# Mutating a nanobody against a bacterial DUF523 protein

The target was a bacterial DUF523 domain-containing protein.

Target sequence: MQKILISSCLLGHPVRYDGAGKRLQHPILQRWFEQGRLVSLCPEIAGGLGVPRPAAEQQTGGRVITVTGDNVTESFESGARQALLVAQANHCQIAILKARSPSCGNEEVYDGTFSGHLIAGSGVTAKLLTQSGITVFNESQLPQAAQYLRELERLS

Starting nanobody: DVQLVESGGGLVQAGGSLRLSCAASGFTFSKAILYWGRQAPGKGREWVSGIASNPSITAYASSVKGRFTISRDNAKNTLYLQMNNLKPEDTALYYCAKLEVTPFGTYSYWGQGTQVTVSS

Predicted structure:
Amino acid sequence: MQKILISSCLLGHPVRYDGAGKRLQHPILQRWFEQGRLVSLCPEIAGGLGVPRPAAEQQTGGRVITVTGDNVTESFESGARQALLVAQANHCQIAILKARSPSCGNEEVYDGTFSGHLIAGSGVTAKLLTQSGITVFNESQLPQAAQYLRELERLS
Amino acid sequence: DVQLVESGGGLVQAGGSLRLSCAASGFTFSKAILYWGRQAPGKGREWVSGIASNPSITAYASSVKGRFTISRDNAKNTLYLQMNNLKPEDTALYYCAKLEVTPFGTYSYWGQGTQVTVSS
Repeated sequence: MQKILISSCLLGHPVRYDGAGKRLQHPILQRWFEQGRLVSLCPEIAGGLGVPRPAAEQQTGGRVITVTGDNVTESFESGARQALLVAQANHCQIAILKARSPSCGNEEVYDGTFSGHLIAGSGVTAKLLTQSGITVFNESQLPQAAQYLRELERLS
Repeated sequence: DVQLVESGGGLVQAGGSLRLSCAASGFTFSKAILYWGRQAPGKGREWVSGIASNPSITAYASSVKGRFTISRDNAKNTLYLQMNNLKPEDTALYYCAKLEVTPFGTYSYWGQGTQVTVSS
């Protein structure tokens, strides 16, 4: 049975930077949870950041900086490596990551100016997982992820 | 109770080597995901290296890759860190940790640490 890596914030855990969990009550996620497919972590917590924590955005050149000016790049990179280690240990080929996050965004991230402006790009964790052969979807792409899961299990 | 006890730290000159050990009890060691972290004076904790239940699956921080090697002996419930070509910036309290992965998230259980001091 294929296991699926998922950002903890999508399951309602209080691991987001503002201390509030977002509970995603999607039927697909509920089914996977009941099937025991979900392997969850917060890459930012795994990398040593607290809750609550200042907002952070990626900079040109790959650094991650908080709104208060602290460089948290190493924490994000460490969290990404832990996420990959967990995914590989559980043989995950699919990850569901939080959209637009500097760690988890798979298609777009904020531009580093703390102005709410989005650009094309990948978060630190999303990039590492993709480079390692794991297919990353966000919470708006659950039907596509479910189709991909069915194809993986049909072919195996 | 999860217990993690580190040993093997000490004072070493730059360019030298040390091997750290972490004796573990209170959980199924062979199924655990384990890692080493370190904390230098006045700094936060830094992740150093991790190893999955399959010992061939490892990862390293960029600052130690090529110099440090993580390994585990499941028969002895012991995690190791071989540290070669040590540098003064490797000076820190080194601790081992067990990563607990649940459907609700991940948590860490920490040892108390062993001091590594690298003199120039």

All structures and binding outcomes here were predicted computationally, not measured.

## Mutant 1

The nanobody received three mutations: isoleucine 51 to tryptophan and alanine 52 to isoleucine in CDR2, and phenylalanine 104 to asparagine in CDR3. Ile51 had grazed target Leu85, Ala52 had rested against target Ala89, and Phe104 had contacted target His13 and Phe33, its backbone hydrogen-bonding to that histidine.

With these mutations, the modelled complex seemed far more loosely bound, so the starting design remained the running best. No reliable pose emerged. Added CDR2 bulk or lost hydrophobic contact in CDR3 could have been responsible.

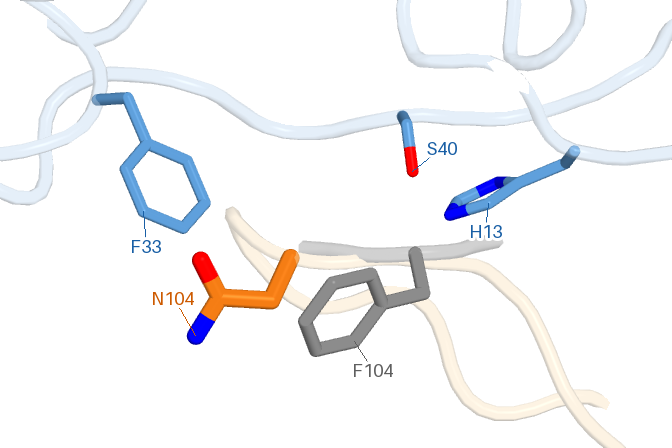
Phenylalanine 104 to asparagine, with the old side chain gray, the new one orange, and target His13, Phe33 and Ser40 blue. In every panel, a dashed line is a polar contact in that particular model; the description keeps to bonds found in a majority of the models.

## Mutant 2

Isoleucine 57 to asparagine changed a CDR2 residue that lay against target Gln88. Engineered into the running best, the mutation loosened predicted binding and was dropped. The nanobody's placement became uncertain. Although glutamine has a polar tip, its methylene groups may have suited a hydrophobic neighbor better.

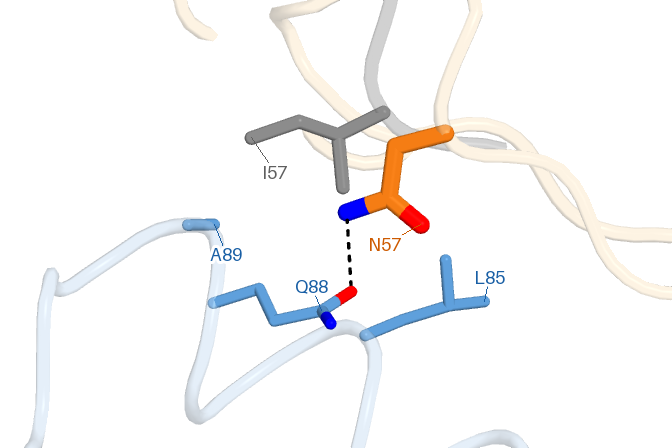
Isoleucine 57 to asparagine, beside target Leu85, Gln88 and Ala89.

## Mutant 3

This mutant combined glycine 50 to tyrosine in CDR2 with proline 103 to phenylalanine and phenylalanine 104 to leucine in CDR3. Gly50 had brushed target Leu85. Pro103 and Phe104 had both contacted target Phe33, with backbone hydrogen bonds to target Ser40 and His13, respectively.

In the prediction, the variant behaved as a severely compromised binder and was discarded. It found no dependable pose. Crowding at position 50 or loss of proline's rigidity were plausible causes, but neither was tested alone.

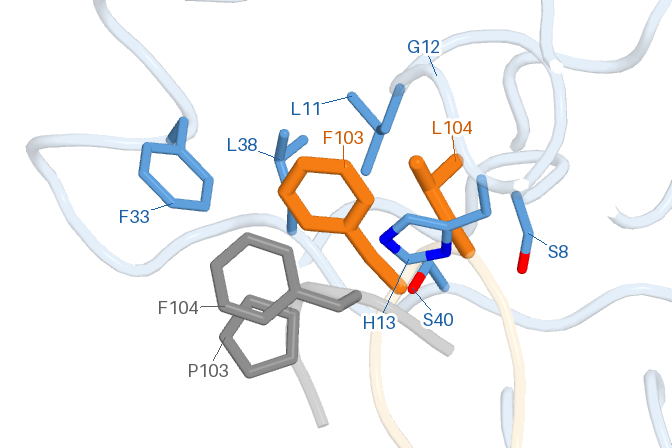
Proline 103 to phenylalanine and phenylalanine 104 to leucine, overlaid on the earlier pose near target His13, Phe33 and Ser40.

## Mutant 4

Isoleucine 33 to valine shortened a CDR1 side chain nestled against target Leu85, Val86 and Ala89. For this variant, predicted binding strength shrank sharply, and isoleucine stayed. No convincing pose remained. Valine, one carbon smaller, may have fallen short of this hydrophobic helix face.

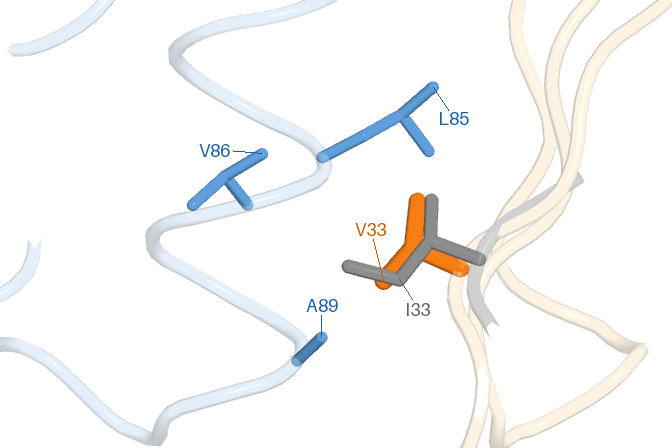
Isoleucine 33 to valine, with target Leu85, Val86 and Ala89.

## Mutant 5

Isoleucine 57 to glycine removed the CDR2 side chain that met target Gln88. With glycine, the modelled complex seemed much more loosely bound, and the mutation was rejected. The pose was unresolved. Glycine probably sacrificed packing and made the loop floppier, which could explain why it fared worse than asparagine.

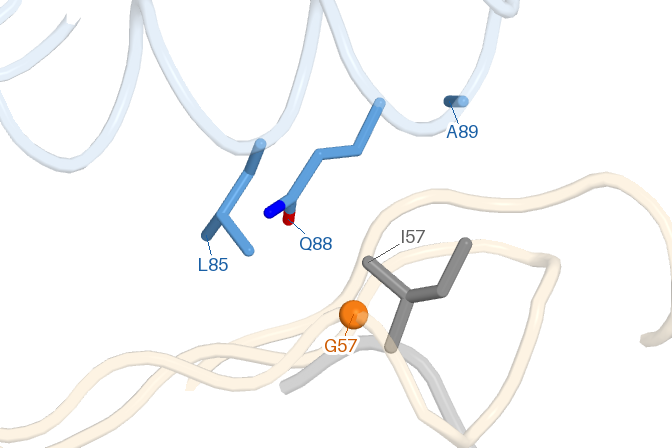
Isoleucine 57 to glycine, near target Leu85, Gln88 and Ala89.

## Mutant 6

Threonine 106 to leucine altered a CDR3 residue touching Leu41 on a target strand. Introduced into the running best, it loosened computed binding and was left behind. No trustworthy pose resulted. Pairing two leucines looks attractive chemically, but the space may have been too small.

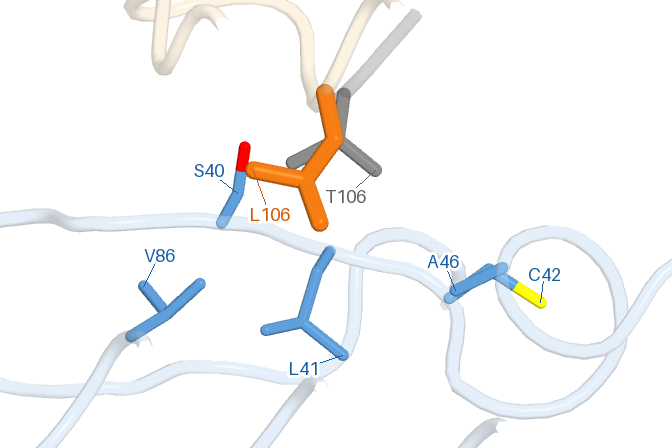
Threonine 106 to leucine, with target Ser40, Leu41 and Cys42.

## Mutant 7

Threonine 106 to glycine stripped away the same side chain facing target Leu41. The variant behaved as a compromised binder in the model, so threonine remained. Its placement was unreliable. Some side chain seemed necessary here, whether for packing or for restraining CDR3.

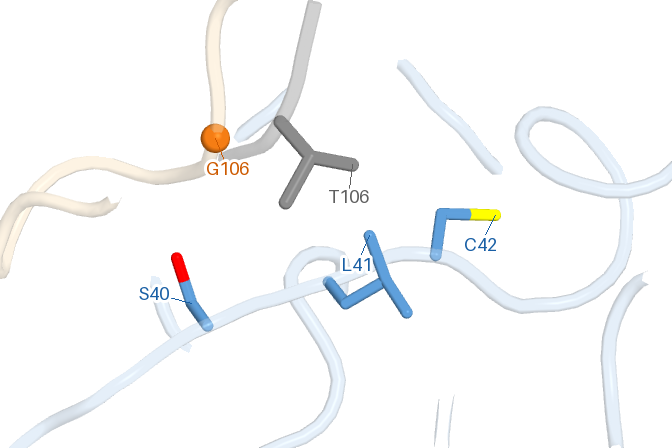
Threonine 106 to glycine, beside target Ser40, Leu41 and Cys42.

## Mutant 8

Threonine 106 to aspartate put a negative charge where the nanobody met target Leu41. Expected binding strength shrank greatly, and the running best stood. No clear pose was found. Burying a carboxylate beside a hydrophobic residue probably cost too much in lost hydration.

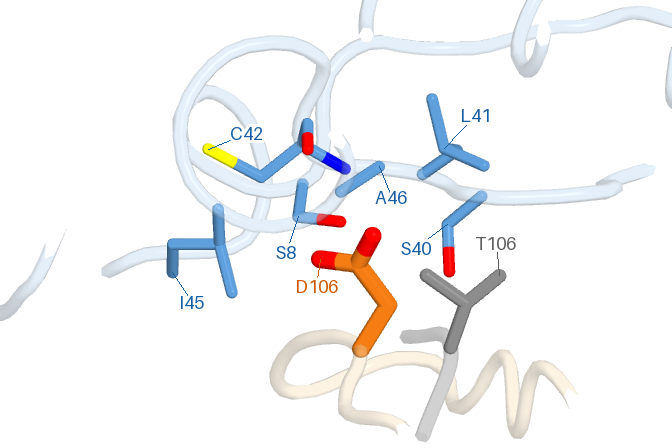
Threonine 106 to aspartate, near target Ser40, Leu41 and Ile45.

## Mutant 9

Phenylalanine 104 to isoleucine replaced the CDR3 ring lying against target His13 and Phe33. With isoleucine, the modelled complex seemed more tightly bound, and this became the running best.

Ile104 kept the contact with target Phe33, reached target Lys22, and shifted its backbone hydrogen bond from target His13 to Ser40. A smaller, branched hydrophobic side chain may have seated the loop better along the target strand.

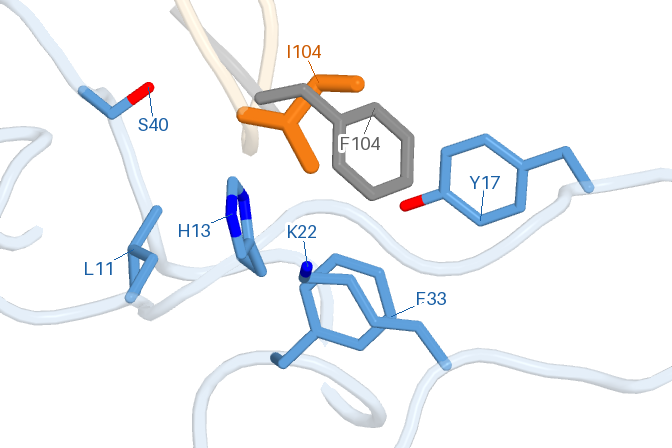
Phenylalanine 104 to isoleucine, with target His13, Lys22, Phe33 and Ser40.

## Mutant 10

Alanine 52 to tryptophan enlarged the CDR2 residue resting on target Ala89. Built into the running best, the mutation drastically loosened predicted binding and was dropped. The nanobody could not be placed reliably. Two alanines in contact probably left no room for an indole ring.

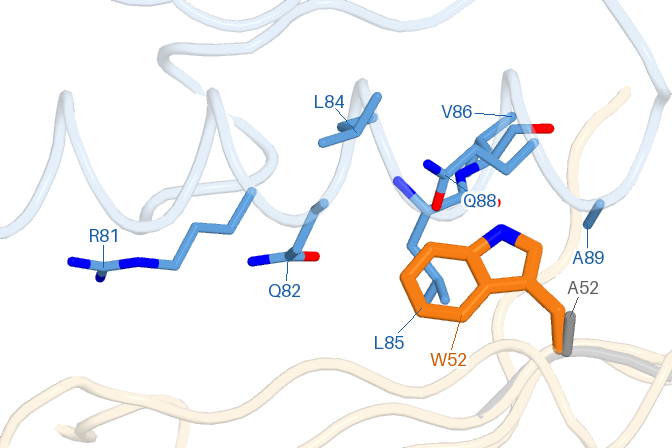
Alanine 52 to tryptophan, overlaid on the earlier pose near target Leu85, Gln88 and Ala89.

## Mutant 11

Alanine 52 to tyrosine and isoleucine 57 to asparagine came with isoleucine 104 to glutamate. The CDR2 pair had touched target Ala89 and Gln88, while Ile104 had contacted target Lys22 and Phe33.

The variant was predicted to be a badly compromised binder and was discarded. With no credible pose, there was no evidence of a salt bridge to target Lys22. Asn57 had already hurt alone, and bulk at 52 or charge at 104 may have added to the damage.

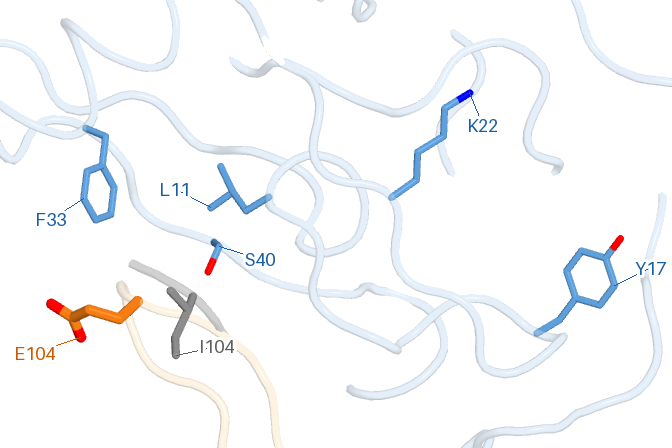
Isoleucine 104 to glutamate, beside target Lys22, Phe33 and Ser40.

## Mutant 12

CDR3 took leucine 99 to isoleucine, isoleucine 104 to phenylalanine and glycine 105 to tyrosine. Leu99 had skimmed target Val86, Ile104 had met target Lys22 and Phe33, and Gly105's backbone had hydrogen-bonded to target Ser40.

For this variant, computed binding strength shrank, and nothing was kept. Ile99 contacted target Gln82 and Val86, and positions 104 and 105 retained backbone bonds to target Ser40, but Phe104 missed target Lys22. Undoing mutant 9 plausibly contributed, though the three effects could not be separated.

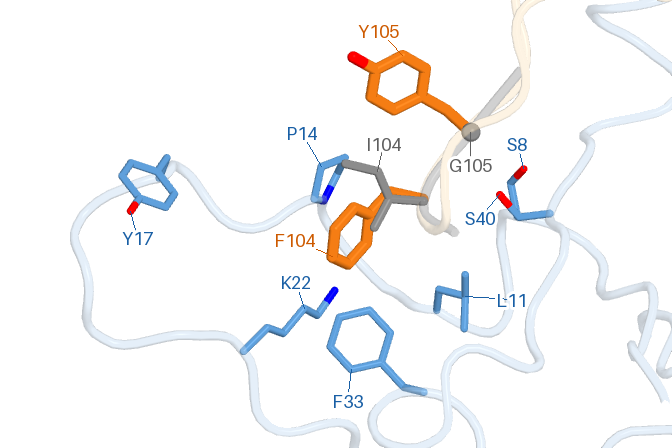
Isoleucine 104 to phenylalanine and glycine 105 to tyrosine, with target Lys22, Phe33 and Ser40.

## Mutant 13

Serine 56 to glycine in CDR2 accompanied isoleucine 104 to arginine and glycine 105 to glutamate. Ser56 had made no lasting contact. Both CDR3 residues had backbone bonds to target Ser40, and Ile104 had also touched target Lys22 and Phe33.

With these mutations, the predicted complex seemed far more loosely bound, so they were rejected. The pose was uncertain. The new charges may have been poorly accommodated, particularly arginine near the target's lysine and aromatic ring.

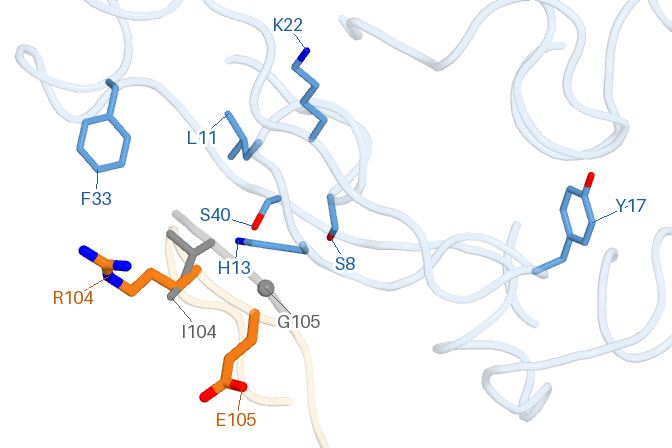
Isoleucine 104 to arginine and glycine 105 to glutamate, near target Lys22, Phe33 and Ser40.

## Mutant 14

Glycine 105 to valine added a side chain where the CDR3 backbone bonded to target Ser40. Engineered into the running best, it roughly preserved predicted binding but was not adopted.

Val105 kept that bond and touched target His13, while nanobody Pro103 gained contact with target Leu38 and lost its backbone bond to target Ser40. The gains and the loss may have cancelled.

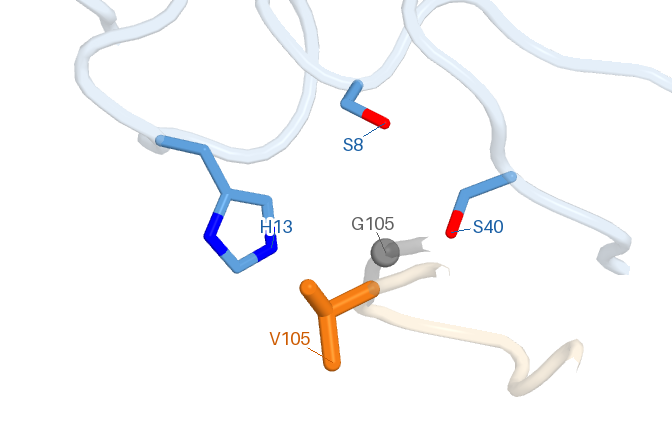
Glycine 105 to valine, with target Ser8, His13 and Ser40.

## Mutant 15

Threonine 102 to glycine changed a CDR3 residue hydrogen-bonded, backbone to backbone, with target Ser40. The modelled variant behaved as a heavily compromised binder, and threonine stayed. No firm pose emerged. Glycine can form the same bond, so the likelier problem was shape: beta-branched threonine favors the extended backbone that strand pairing requires.

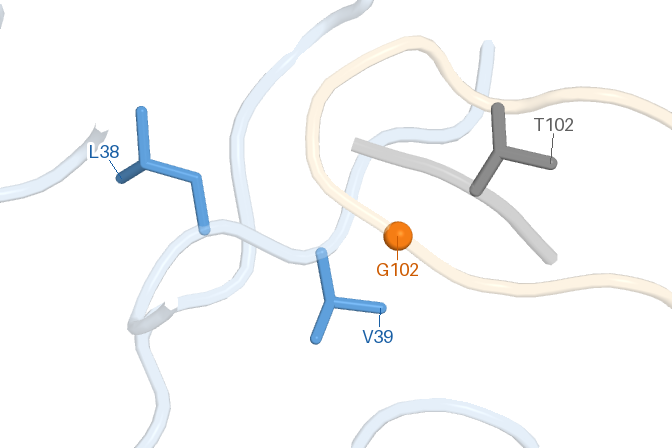
Threonine 102 to glycine, beside target Leu38 and Val39.

## Mutant 16

Threonine 106 to serine removed a methyl group from a residue that, in the running best, contacted target Leu41 and hydrogen-bonded to the backbone of target Ser40. Predicted binding strength grew, and serine joined Ile104 in the running best.

Ser106 still touched target Leu41 but lacked the hydrogen bond, so the contacts did not explain the gain. Together with the leucine, glycine and aspartate mutants, this suggested a preference for a small, neutral, polar side chain.

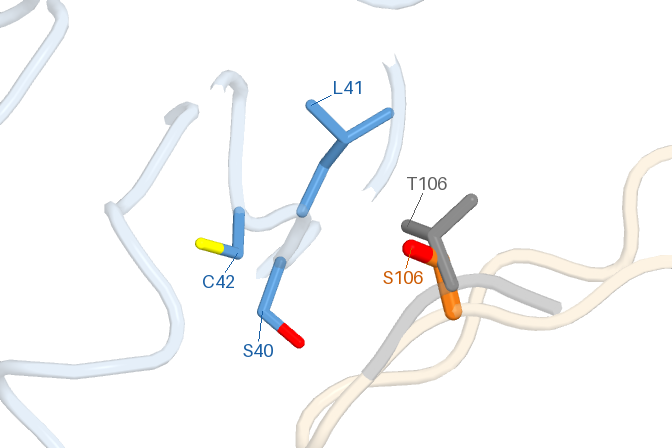
Threonine 106 to serine, with target Ser40, Leu41 and Cys42.

## Mutant 17

Isoleucine 33 to leucine in CDR1 came with isoleucine 57 to leucine and threonine 58 to leucine in CDR2. Ile33 had covered target Leu85, Val86 and Ala89, Ile57 had met target Gln88, and Thr58 had grazed target Leu85.

With all three, the modelled complex seemed more tightly bound and became the running best. The leucines kept those contacts except target Ala89, which also lost its packing with nanobody Ala52. Target Gln82 gained a hydrogen bond from nanobody Trp47 and contact with nanobody Leu99. The nanobody may have settled differently along the helix, but no single mutation could be credited.

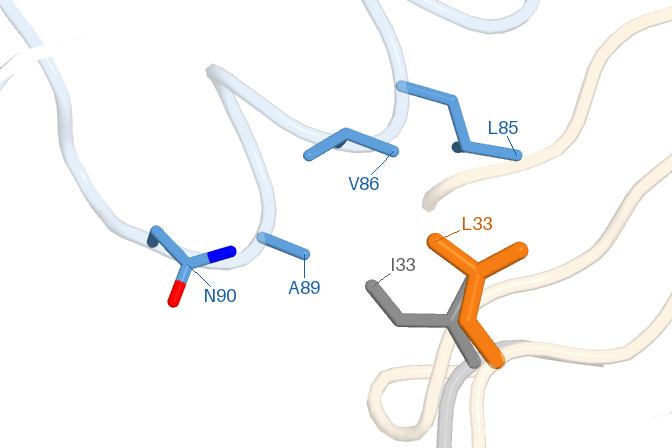
Isoleucine 33 to leucine, near target Leu85, Val86 and Ala89.

## Mutant 18

Alanine 52 to leucine enlarged a CDR2 residue that now only brushed target Ala89. For this variant, expected binding strength shrank steeply, and alanine was retained. There was no reliable pose. As with tryptophan, crowding seemed likely, since a light contact need not mean spare room.

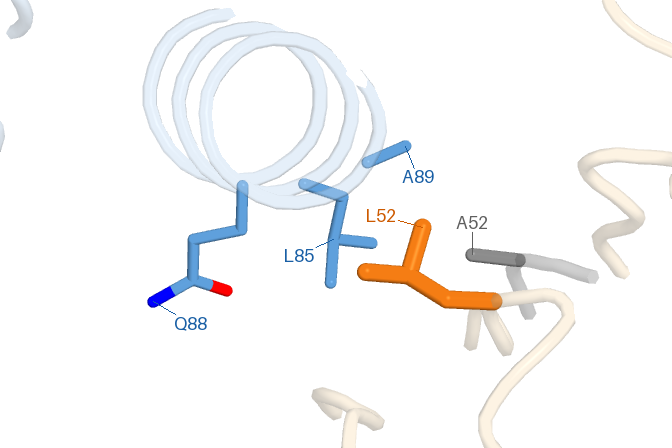
Alanine 52 to leucine, beside target Leu85, Gln88 and Ala89.

## The overall best and what the target favored

Mutant 17 was the overall best, carrying Leu33, Leu57, Leu58, Ile104 and Ser106. It was predicted to bind far better than the starting design, although confidence in its interface was only moderate.

Final sequence: DVQLVESGGGLVQAGGSLRLSCAASGFTFSKALLYWGRQAPGKGREWVSGIASNPSLLAYASSVKGRFTISRDNAKNTLYLQMNNLKPEDTALYYCAKLEVTPIGSYSYWGQGTQVTVSS

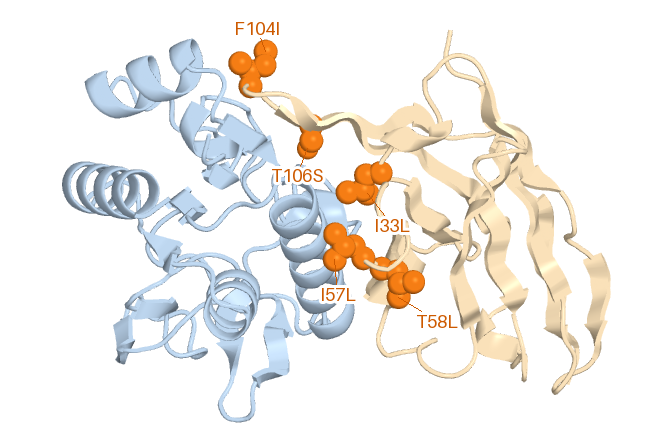
The final complex, with the target pale blue, the nanobody pale orange, and side chains differing from the start as orange spheres.

Along the target helix, the predictions favored hydrophobic side chains with enough reach: nanobody Leu33 against target Leu85 and Val86, Leu57 against target Gln88, Leu99 against target Gln82, and Val101 between target Val86 and the strand's Val39. The nanobody framework contributed too, with Trp47 covering target Ser78, Arg81 and Gln82, and Ser62 hydrogen-bonding to target Glu74.

Along the target strand, they favored a well-shaped CDR3, with Thr102 pairing its backbone with target Ser40, Pro103 and a branched hydrophobic Ile104 against target Phe33, and a small, neutral Ser106 beside target Leu41.

On the nanobody, the predictions argued against bulk at 52, a shorter side chain at 33, asparagine or glycine at 57, glycine at 102, and a large, acidic or absent side chain at 106. Polar or charged residues at 104 also looked risky, though they were only tried alongside other mutations.